Target, a DUF7417 domain-containing protein: MTDYDAIGMAEGFVDCPDEETYYKAWQHLIDTGMCWKLQGFFGRAATSMIESGVCTAAKEEKEPLKR

Starting antibody Fv (VH and VL): VH: QVQLVQSGAEVKKPGSSVKVSCKASGGLISINQIGWVRQAPGQGLEWVGSVYLLPRMINYARKFQGRVTITADKSSNIAYMELTSLRFEDTAVYYCARIVRYTASIEDYNSGGFMDVWGQGTTVTVSS VL: QSALTQPPSASGSPGQSVTISCTGTYNDVVNIDTISWYQQHAGKVPKLMIFEVSIRASGVPDRFSGSKSGNTASLTVSGLQAEDEADYYCSSLNDDTDVFVFGGGTKLTVL

In silico complex, binder last:
Amino acid sequence: MTDYDAIGMAEGFVDCPDEETYYKAWQHLIDTGMCWKLQGFFGRAATSMIESGVCTAAKEEKEPLKR
Amino acid sequence: QVQLVQSGAEVKKPGSSVKVSCKASGGLISINQIGWVRQAPGQGLEWVGSVYLLPRMINYARKFQGRVTITADKSSNIAYMELTSLRFEDTAVYYCARIVRYTASIEDYNSGGFMDVWGQGTTVTVSS
Amino acid sequence: QSALTQPPSASGSPGQSVTISCTGTYNDVVNIDTISWYQQHAGKVPKLMIFEVSIRASGVPDRFSGSKSGNTASLTVSGLQAEDEADYYCSSLNDDTDVFVFGGGTKLTVL
């Protein structure tokens, strides 16, 4: 899954066929840390996905403070 | 193709409540953000609030805080907007719409949002 | 008192061009880079025309174009046709609060 596909599905601009693919898009953004670098919606949404247990935090990265 | 079909017109008395439904087809409400916009007779468009089930996020315009509840039911594929303590000025057409976000560049963090699919609208009349 | 200000009306003759402005008043509420435009014929639902300032929605003719300069977004309708007579609303998403704001609307009359 490319960064562009993951962003597009997470934001709704790219049609997402099912919930499983949608979870994978969000998990990609979490695993790469991209959700914390994009606009604040992505960080808030990723936090919600992790807290609900639908997604898991990235294995090797703690999110640094954004600048 | 996502399509949004809303419940029928309502006539309500002041002080009562109304609950408008918005049924999605051709897409899952669980993974689409649904917003609510109203339009009083002869007036412009006004934001009410939105719901996103996955991730779980709910947003209300400040004007409606405490009177509006926006929900969605994954199993029926229906979103709802409930407005309580109705006043004459709540007379309006209430629209649901799918919200889409758009990231122009991963490098710039400059992203927006828009409403690409609209329900047909639900007329709510508050009359004594 | 909307954070997005539009003129209440605009007019033009068939074949002419008309520009409708949308000016942000409170920069911490409005991001002019995220402006979208909606067309609404009398008694009809709004229709998305332009998003992200200048990107046409699917099926929208290229005589509709969007631009920005400073804190003002503009919708230009060229080759004006009778069917373009409608109300036009600009809108912005505040990405900090996830709140949409609409302009007051512009009634476009085709003379």

Antibody residues carry H: or L: for the heavy or light chain, and unprefixed residues belong to the target. Numbering is sequential along each chain. All structures and effects on binding described here came from computation, with no experiment behind them.

The site combined a largely nonpolar helical surface (Tyr22, Tyr23, Phe41, Ala45, Met49) with acidic Glu11, Asp15, Asp18 and Glu19, plus the loop residues Phe13 and Gln39. In the starting model, CDR-H2 covered the nonpolar surface and CDR-H1 lay by Glu19. CDR-H3 reached from Glu11 and Phe13 across to Gln39, while CDR-L3 met Arg44.

## Mutant 1: H:Ile31Thr + H:Thr103Ile

Incorporating H:Ile31Thr + H:Thr103Ile was predicted to reduce affinity relative to the starting baseline. In CDR-H1, the smaller threonine kept Cys16 and Tyr22 but lost Glu19. In CDR-H3, isoleucine gained packing against Ile7, Leu38 and Phe42 but gave up threonine's side-chain hydrogen bond to Glu11, leaving the backbone one. The extra nonpolar contact apparently did not cover the losses, though either mutation could have been responsible.

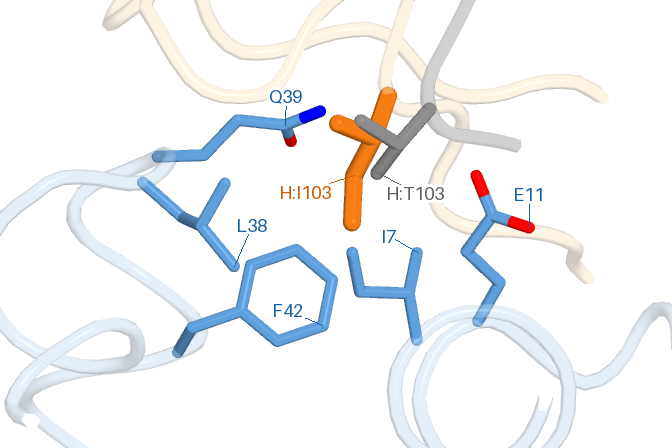
H:Thr103Ile, with the old side chain in gray, the new one in orange, and target Ile7, Glu11, Leu38 and Phe42 in blue. These views use one predicted model apiece and draw its polar contacts as dashes; some don't hold up in repeat predictions, and the text doesn't count them.

## Mutant 2: H:Ser30Lys

Once H:Ser30Lys was made, the modelled antibody gripped the target more loosely than the baseline did. This CDR-H1 serine had hydrogen-bonded to Glu19. Lysine might seem a natural partner for glutamate, but it found no stable contact, and neighbouring H:Ile31 also lost Glu19. The spacing probably suited a short hydroxyl better than a long, flexible cation.

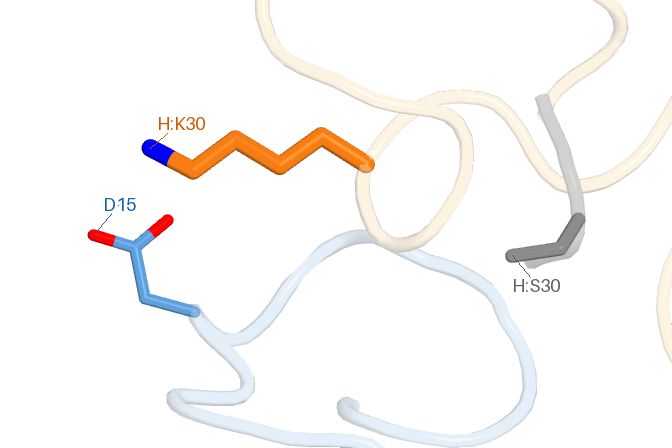
H:Ser30Lys near target Asp15, with the old binder overlaid on the new pose.

## Mutant 3: H:Tyr52Phe

With H:Tyr52Phe, the complex was predicted to form more readily, and this became the baseline. Removing the hydroxyl from this CDR-H2 residue cost hydrogen bonds to Tyr22 and the Ala10 backbone, but the ring stayed against Phe41 and now packed with Tyr22. A hydroxyl must shed water to enter an interface, and those bonds may not have repaid that cost.

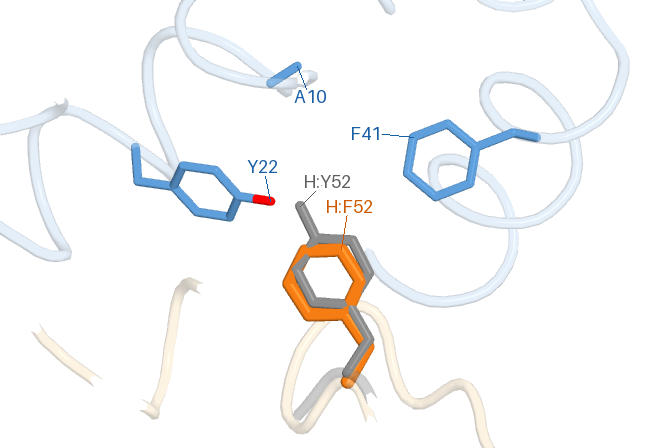
H:Tyr52Phe beside target Ala10, Tyr22 and Phe41.

## Mutant 4: H:Leu54Ile

When H:Leu54Ile was introduced, the computed complex was about as tight as before, so the baseline stood. Leucine in CDR-H2 had touched Tyr23, Met49 and Val54. Isoleucine kept Tyr23 and exchanged the others for packing and a backbone hydrogen bond with Tyr22, apparently an even trade between similarly sized aliphatic residues.

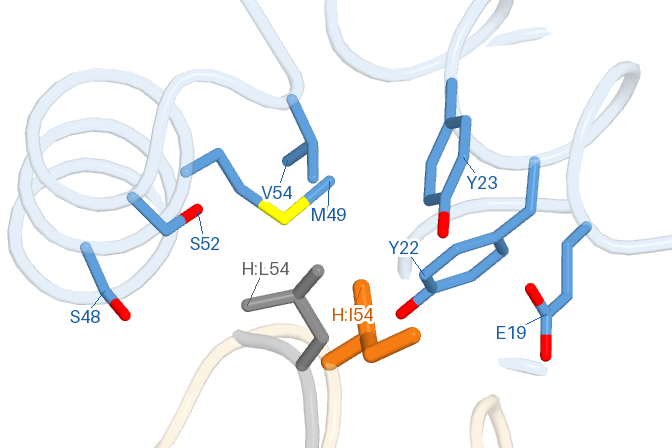
H:Leu54Ile among target Tyr22, Tyr23, Met49 and Val54.

## Mutant 5: H:Ser30Lys + H:Leu54Phe

As a result of H:Ser30Lys + H:Leu54Phe, predicted affinity was lost. Lysine again forfeited the Glu19 hydrogen bond and only grazed Asp15. Phenylalanine settled on Tyr22, leaving leucine's partners Tyr23, Met49 and Val54. Lysine had already been unfavorable alone, so this pair could not establish the ring's contribution.

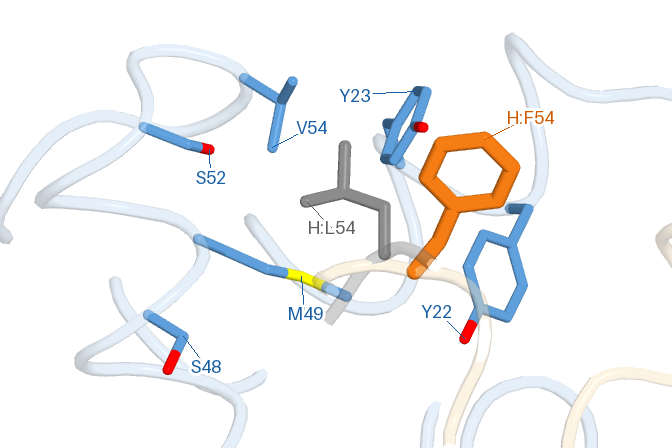
H:Leu54Phe with target Tyr22, Tyr23, Met49 and Val54.

## Mutant 6: H:Gly112Asn

Incorporating H:Gly112Asn boosted predicted affinity, and it joined H:Tyr52Phe in the baseline. The CDR-H3 glycine had made no lasting target contact, whereas asparagine hydrogen-bonded to Gln39 through its backbone. Since the bond came from the main chain, the benefit may have been conformational, with a less flexible residue holding the loop in a useful shape.

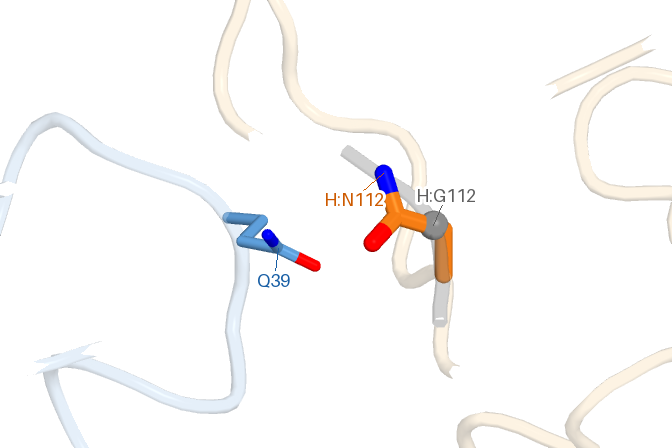
H:Gly112Asn next to target Gln39.

## Mutant 7: H:Leu54Asn + H:Tyr102Asn

With H:Leu54Asn + H:Tyr102Asn, the complex was expected to form far less readily. H:Asn54 gained a hydrogen bond to Tyr23 but lost Met49 and Val54. In CDR-H3, H:Asn102 still touched Phe13, though without an aromatic ring to lay against it. Both mutations put small polar groups against nonpolar surface, a plausible cause of the large drop, but their shares could not be separated.

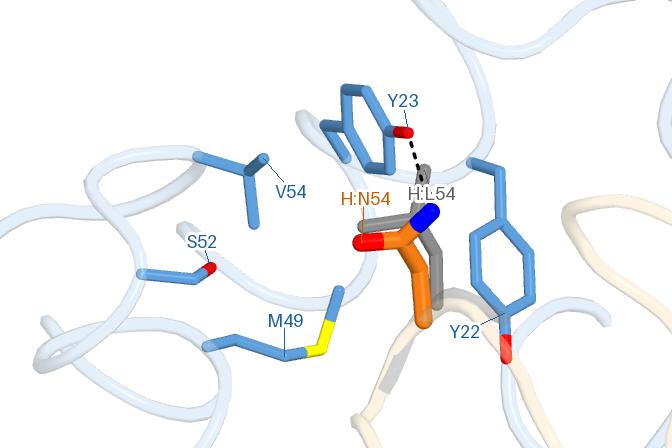
H:Leu54Asn facing target Tyr22, Tyr23, Met49 and Val54.

## Mutant 8: H:Ser111Arg

Once H:Ser111Arg was made, the antibody was predicted to hold the target about as tightly as the baseline, which stayed unchanged. The CDR-H3 serine had only brushed Gln39, and arginine found no steady partner. There seemed to be little to lose here, and the added charge went unused.

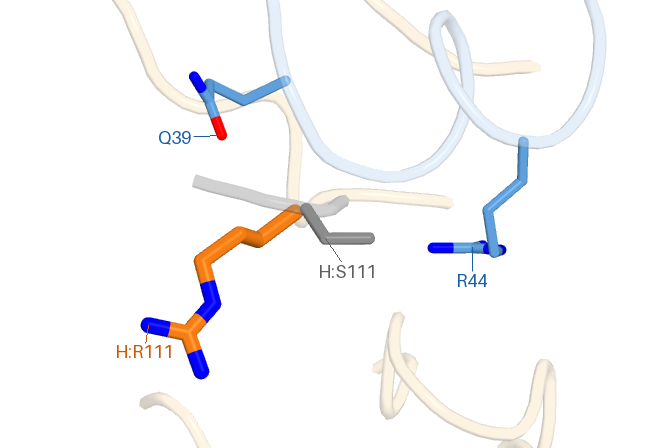
H:Ser111Arg with target Gln39 and Arg44.

## Mutant 9: H:Leu28Asp

When H:Leu28Asp was introduced, the modelled complex was much weaker. Leucine in CDR-H1 had rested against Asp18, while aspartate made only glancing contact with Glu19. Placing a carboxylate near these acidic residues probably added repulsion to the lost packing. New hydrogen bonds from CDR-H3 to Gln39 did not compensate.

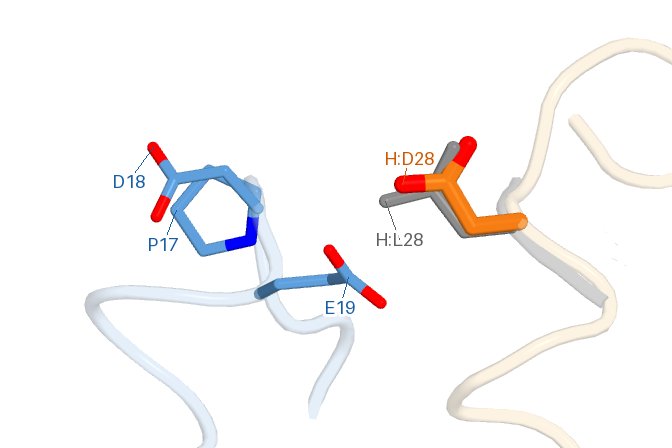
H:Leu28Asp by target Pro17, Asp18 and Glu19.

## Mutant 10: H:Tyr109Asn

As a result of H:Tyr109Asn, computed affinity was essentially neither gained nor lost, and tyrosine was retained. Its packing against Lys37 gave way to faint contacts with Lys37, Leu38 and Gln39. That suggested this CDR-H3 ring contributed little.

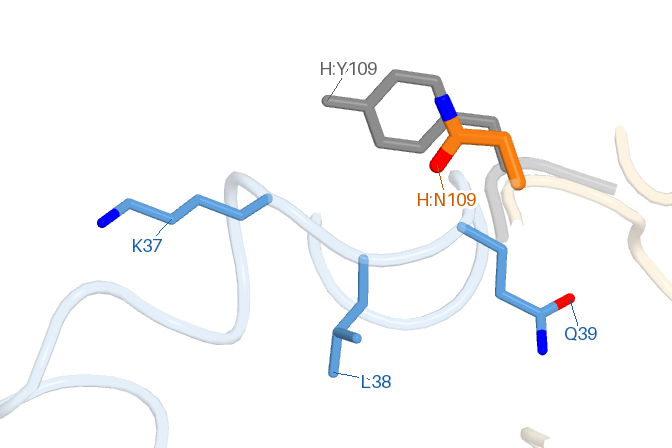
H:Tyr109Asn alongside target Lys37, Leu38 and Gln39.

## Mutant 11: H:Met57Val

Incorporating H:Met57Val reduced predicted affinity. Methionine had extended from CDR-H2 to Phe41 and Ala45, and valine held neither contact. Both side chains are hydrophobic, so the likely problem was the shorter reach of valine.

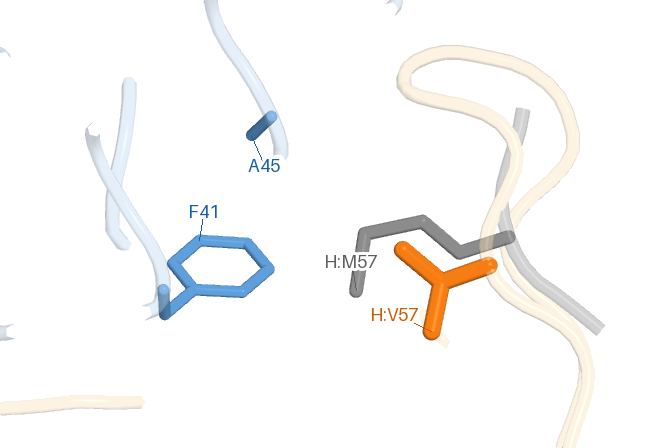
H:Met57Val opposite target Phe41 and Ala45.

## Mutant 12: H:Pro55Ile + H:Arg98Asn

With H:Pro55Ile + H:Arg98Asn, the complex was predicted to form much less readily. Isoleucine preserved proline's contacts with Ala45 and Met49, adding Phe41 and a backbone hydrogen bond to Ser48. At the base of CDR-H3, asparagine lost arginine's salt bridge to Asp15. That missing charge pair was a natural suspect, but removing proline could also have loosened CDR-H2, and neither mutation was tried alone.

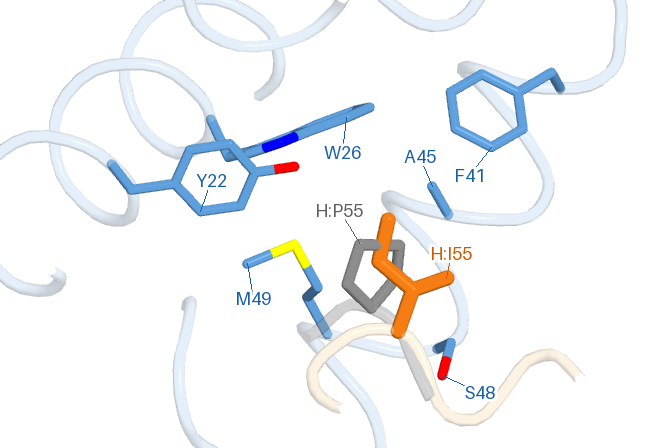
H:Pro55Ile among target Phe41, Ala45, Ser48 and Met49.

## Mutant 13: H:Leu54Phe

Once H:Leu54Phe was made on its own, the predicted grip was looser than the baseline's. Phenylalanine retained leucine's contacts with Tyr22, Tyr23, Met49 and Val54, so these did not explain the result. Elsewhere H:Ile31 lost Cys16, perhaps because the bulkier ring disturbed the neighbouring loop's fit.

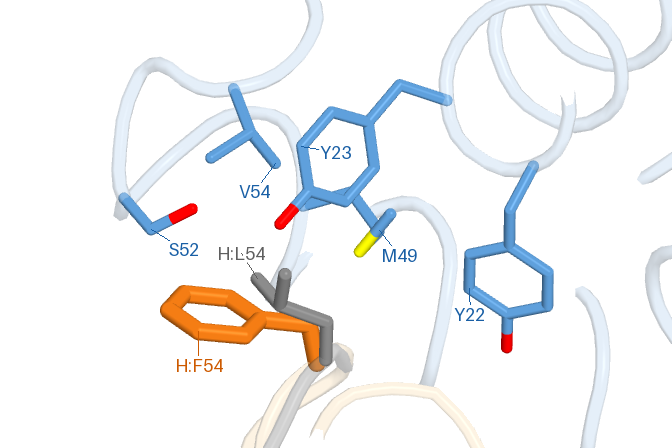
H:Leu54Phe beside target Tyr22, Tyr23, Met49, Ser52 and Val54.

## Mutant 14: H:Ile31Tyr

When H:Ile31Tyr was introduced, the computed complex was far weaker. Tyrosine kept isoleucine's contacts with Glu19 and Tyr22 but swapped Cys16 for Asp18. The long ring may have fitted poorly where a compact aliphatic group had sat, although that swap alone hardly accounted for so large a loss.

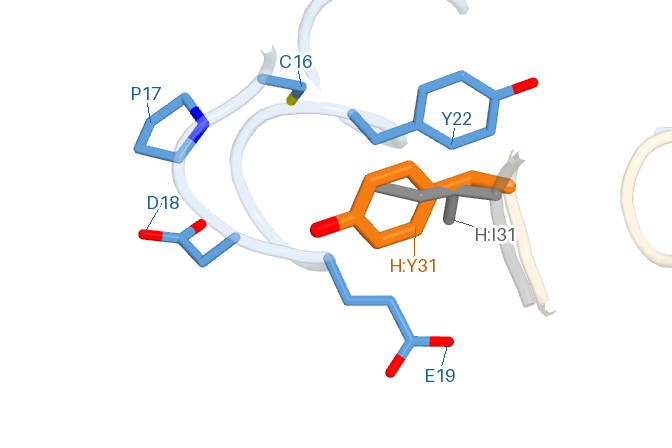
H:Ile31Tyr with target Cys16, Asp18, Glu19 and Tyr22.

## Mutant 15: H:Phe52Leu + H:Ser111Arg

As a result of H:Phe52Leu + H:Ser111Arg, predicted affinity was gained, and both entered the baseline. Leucine lay against Phe41 as phenylalanine had, and arginine, like serine, only skimmed Gln39. Nearby, H:Leu54 picked up Glu19 and H:Pro55 picked up Ser48, while some other contacts disappeared. Because H:Ser111Arg alone had been neutral, the smaller leucine probably helped by letting CDR-H2 resettle, though a joint effect remained possible.

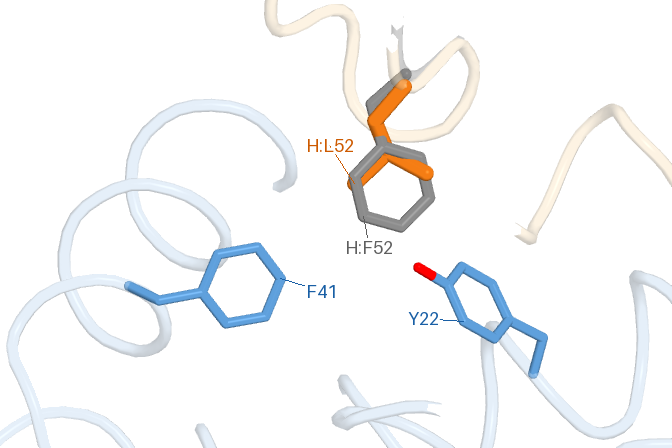
H:Phe52Leu next to target Tyr22 and Phe41.

## Mutant 16: H:Tyr109Trp

Incorporating H:Tyr109Trp was predicted to lower affinity. Tryptophan kept tyrosine's contact with Lys37 and added Leu38 and Gln39, so the contacts offered no clear explanation. Since asparagine had been tolerated here, the extra bulk may have carried a cost of its own.

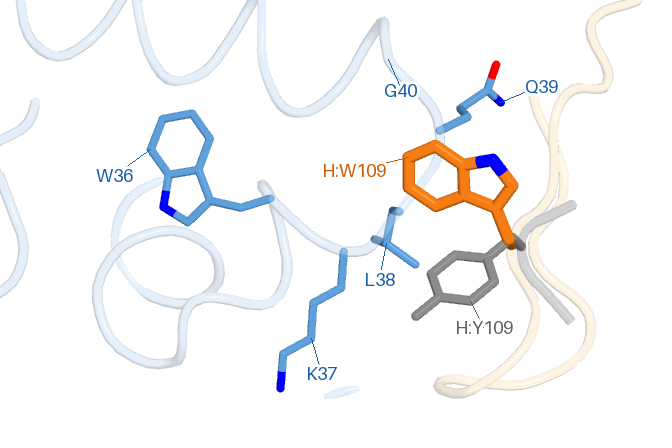
H:Tyr109Trp against target Lys37, Leu38 and Gln39.

## The resulting design

The best design was mutant 15, carrying H:Tyr52Leu + H:Ser111Arg + H:Gly112Asn relative to the start. Its predicted binding was far better than the starting antibody's, and its interface was modelled with confidence.

Final sequence: VH: QVQLVQSGAEVKKPGSSVKVSCKASGGLISINQIGWVRQAPGQGLEWVGSVLLLPRMINYARKFQGRVTITADKSSNIAYMELTSLRFEDTAVYYCARIVRYTASIEDYNRNGFMDVWGQGTTVTVSS VL: QSALTQPPSASGSPGQSVTISCTGTYNDVVNIDTISWYQQHAGKVPKLMIFEVSIRASGVPDRFSGSKSGNTASLTVSGLQAEDEADYYCSSLNDDTDVFVFGGGTKLTVL

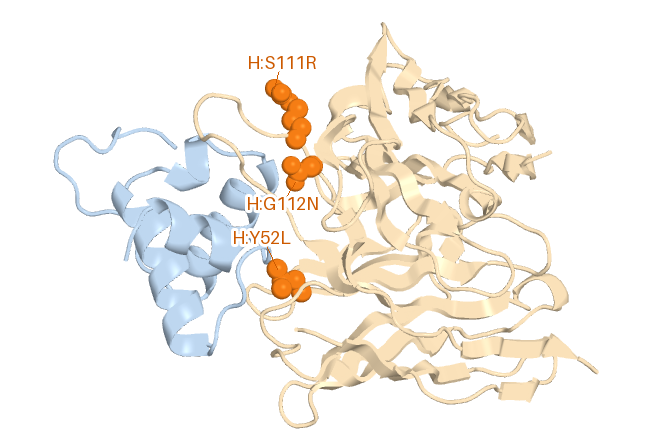
The whole final complex, with the target in pale blue, the binder in pale orange and the side chains that differ from the start as orange spheres.

## What this target wanted from a binder

The predictions favored nonpolar CDR-H2 side chains of the appropriate size over Tyr22, Tyr23, Phe41, Ala45 and Met49. That meant phenylalanine over tyrosine at H:52, with leucine better still alongside H:Arg111. It also meant leucine or isoleucine at H:54 and the reach of methionine at H:57.

Along the acidic stretch, the favored models kept hydrophobic H:Leu28, compact H:Ile31 and the short hydrogen-bond donor H:Ser30. In CDR-H3, they preferred asparagine to glycine at H:112, with its backbone bonded to Gln39. They also retained H:Pro55, H:Arg98 against Asp15, H:Tyr102 on Phe13 and H:Thr103 at Glu11, although these were only changed in double mutants. The salt bridges from H:Lys74 to Glu19 and L:Asp98 to Arg44 went untested.

The predictions argued against negative charge at H:28, lysine at H:30, valine at H:57 and aromatic bulk at H:31 or H:54. H:111 tolerated arginine, and H:109 accepted asparagine but not tryptophan. Overall, side-chain fit appeared a better guide to predicted binding than simply adding contacts or hydrogen bonds.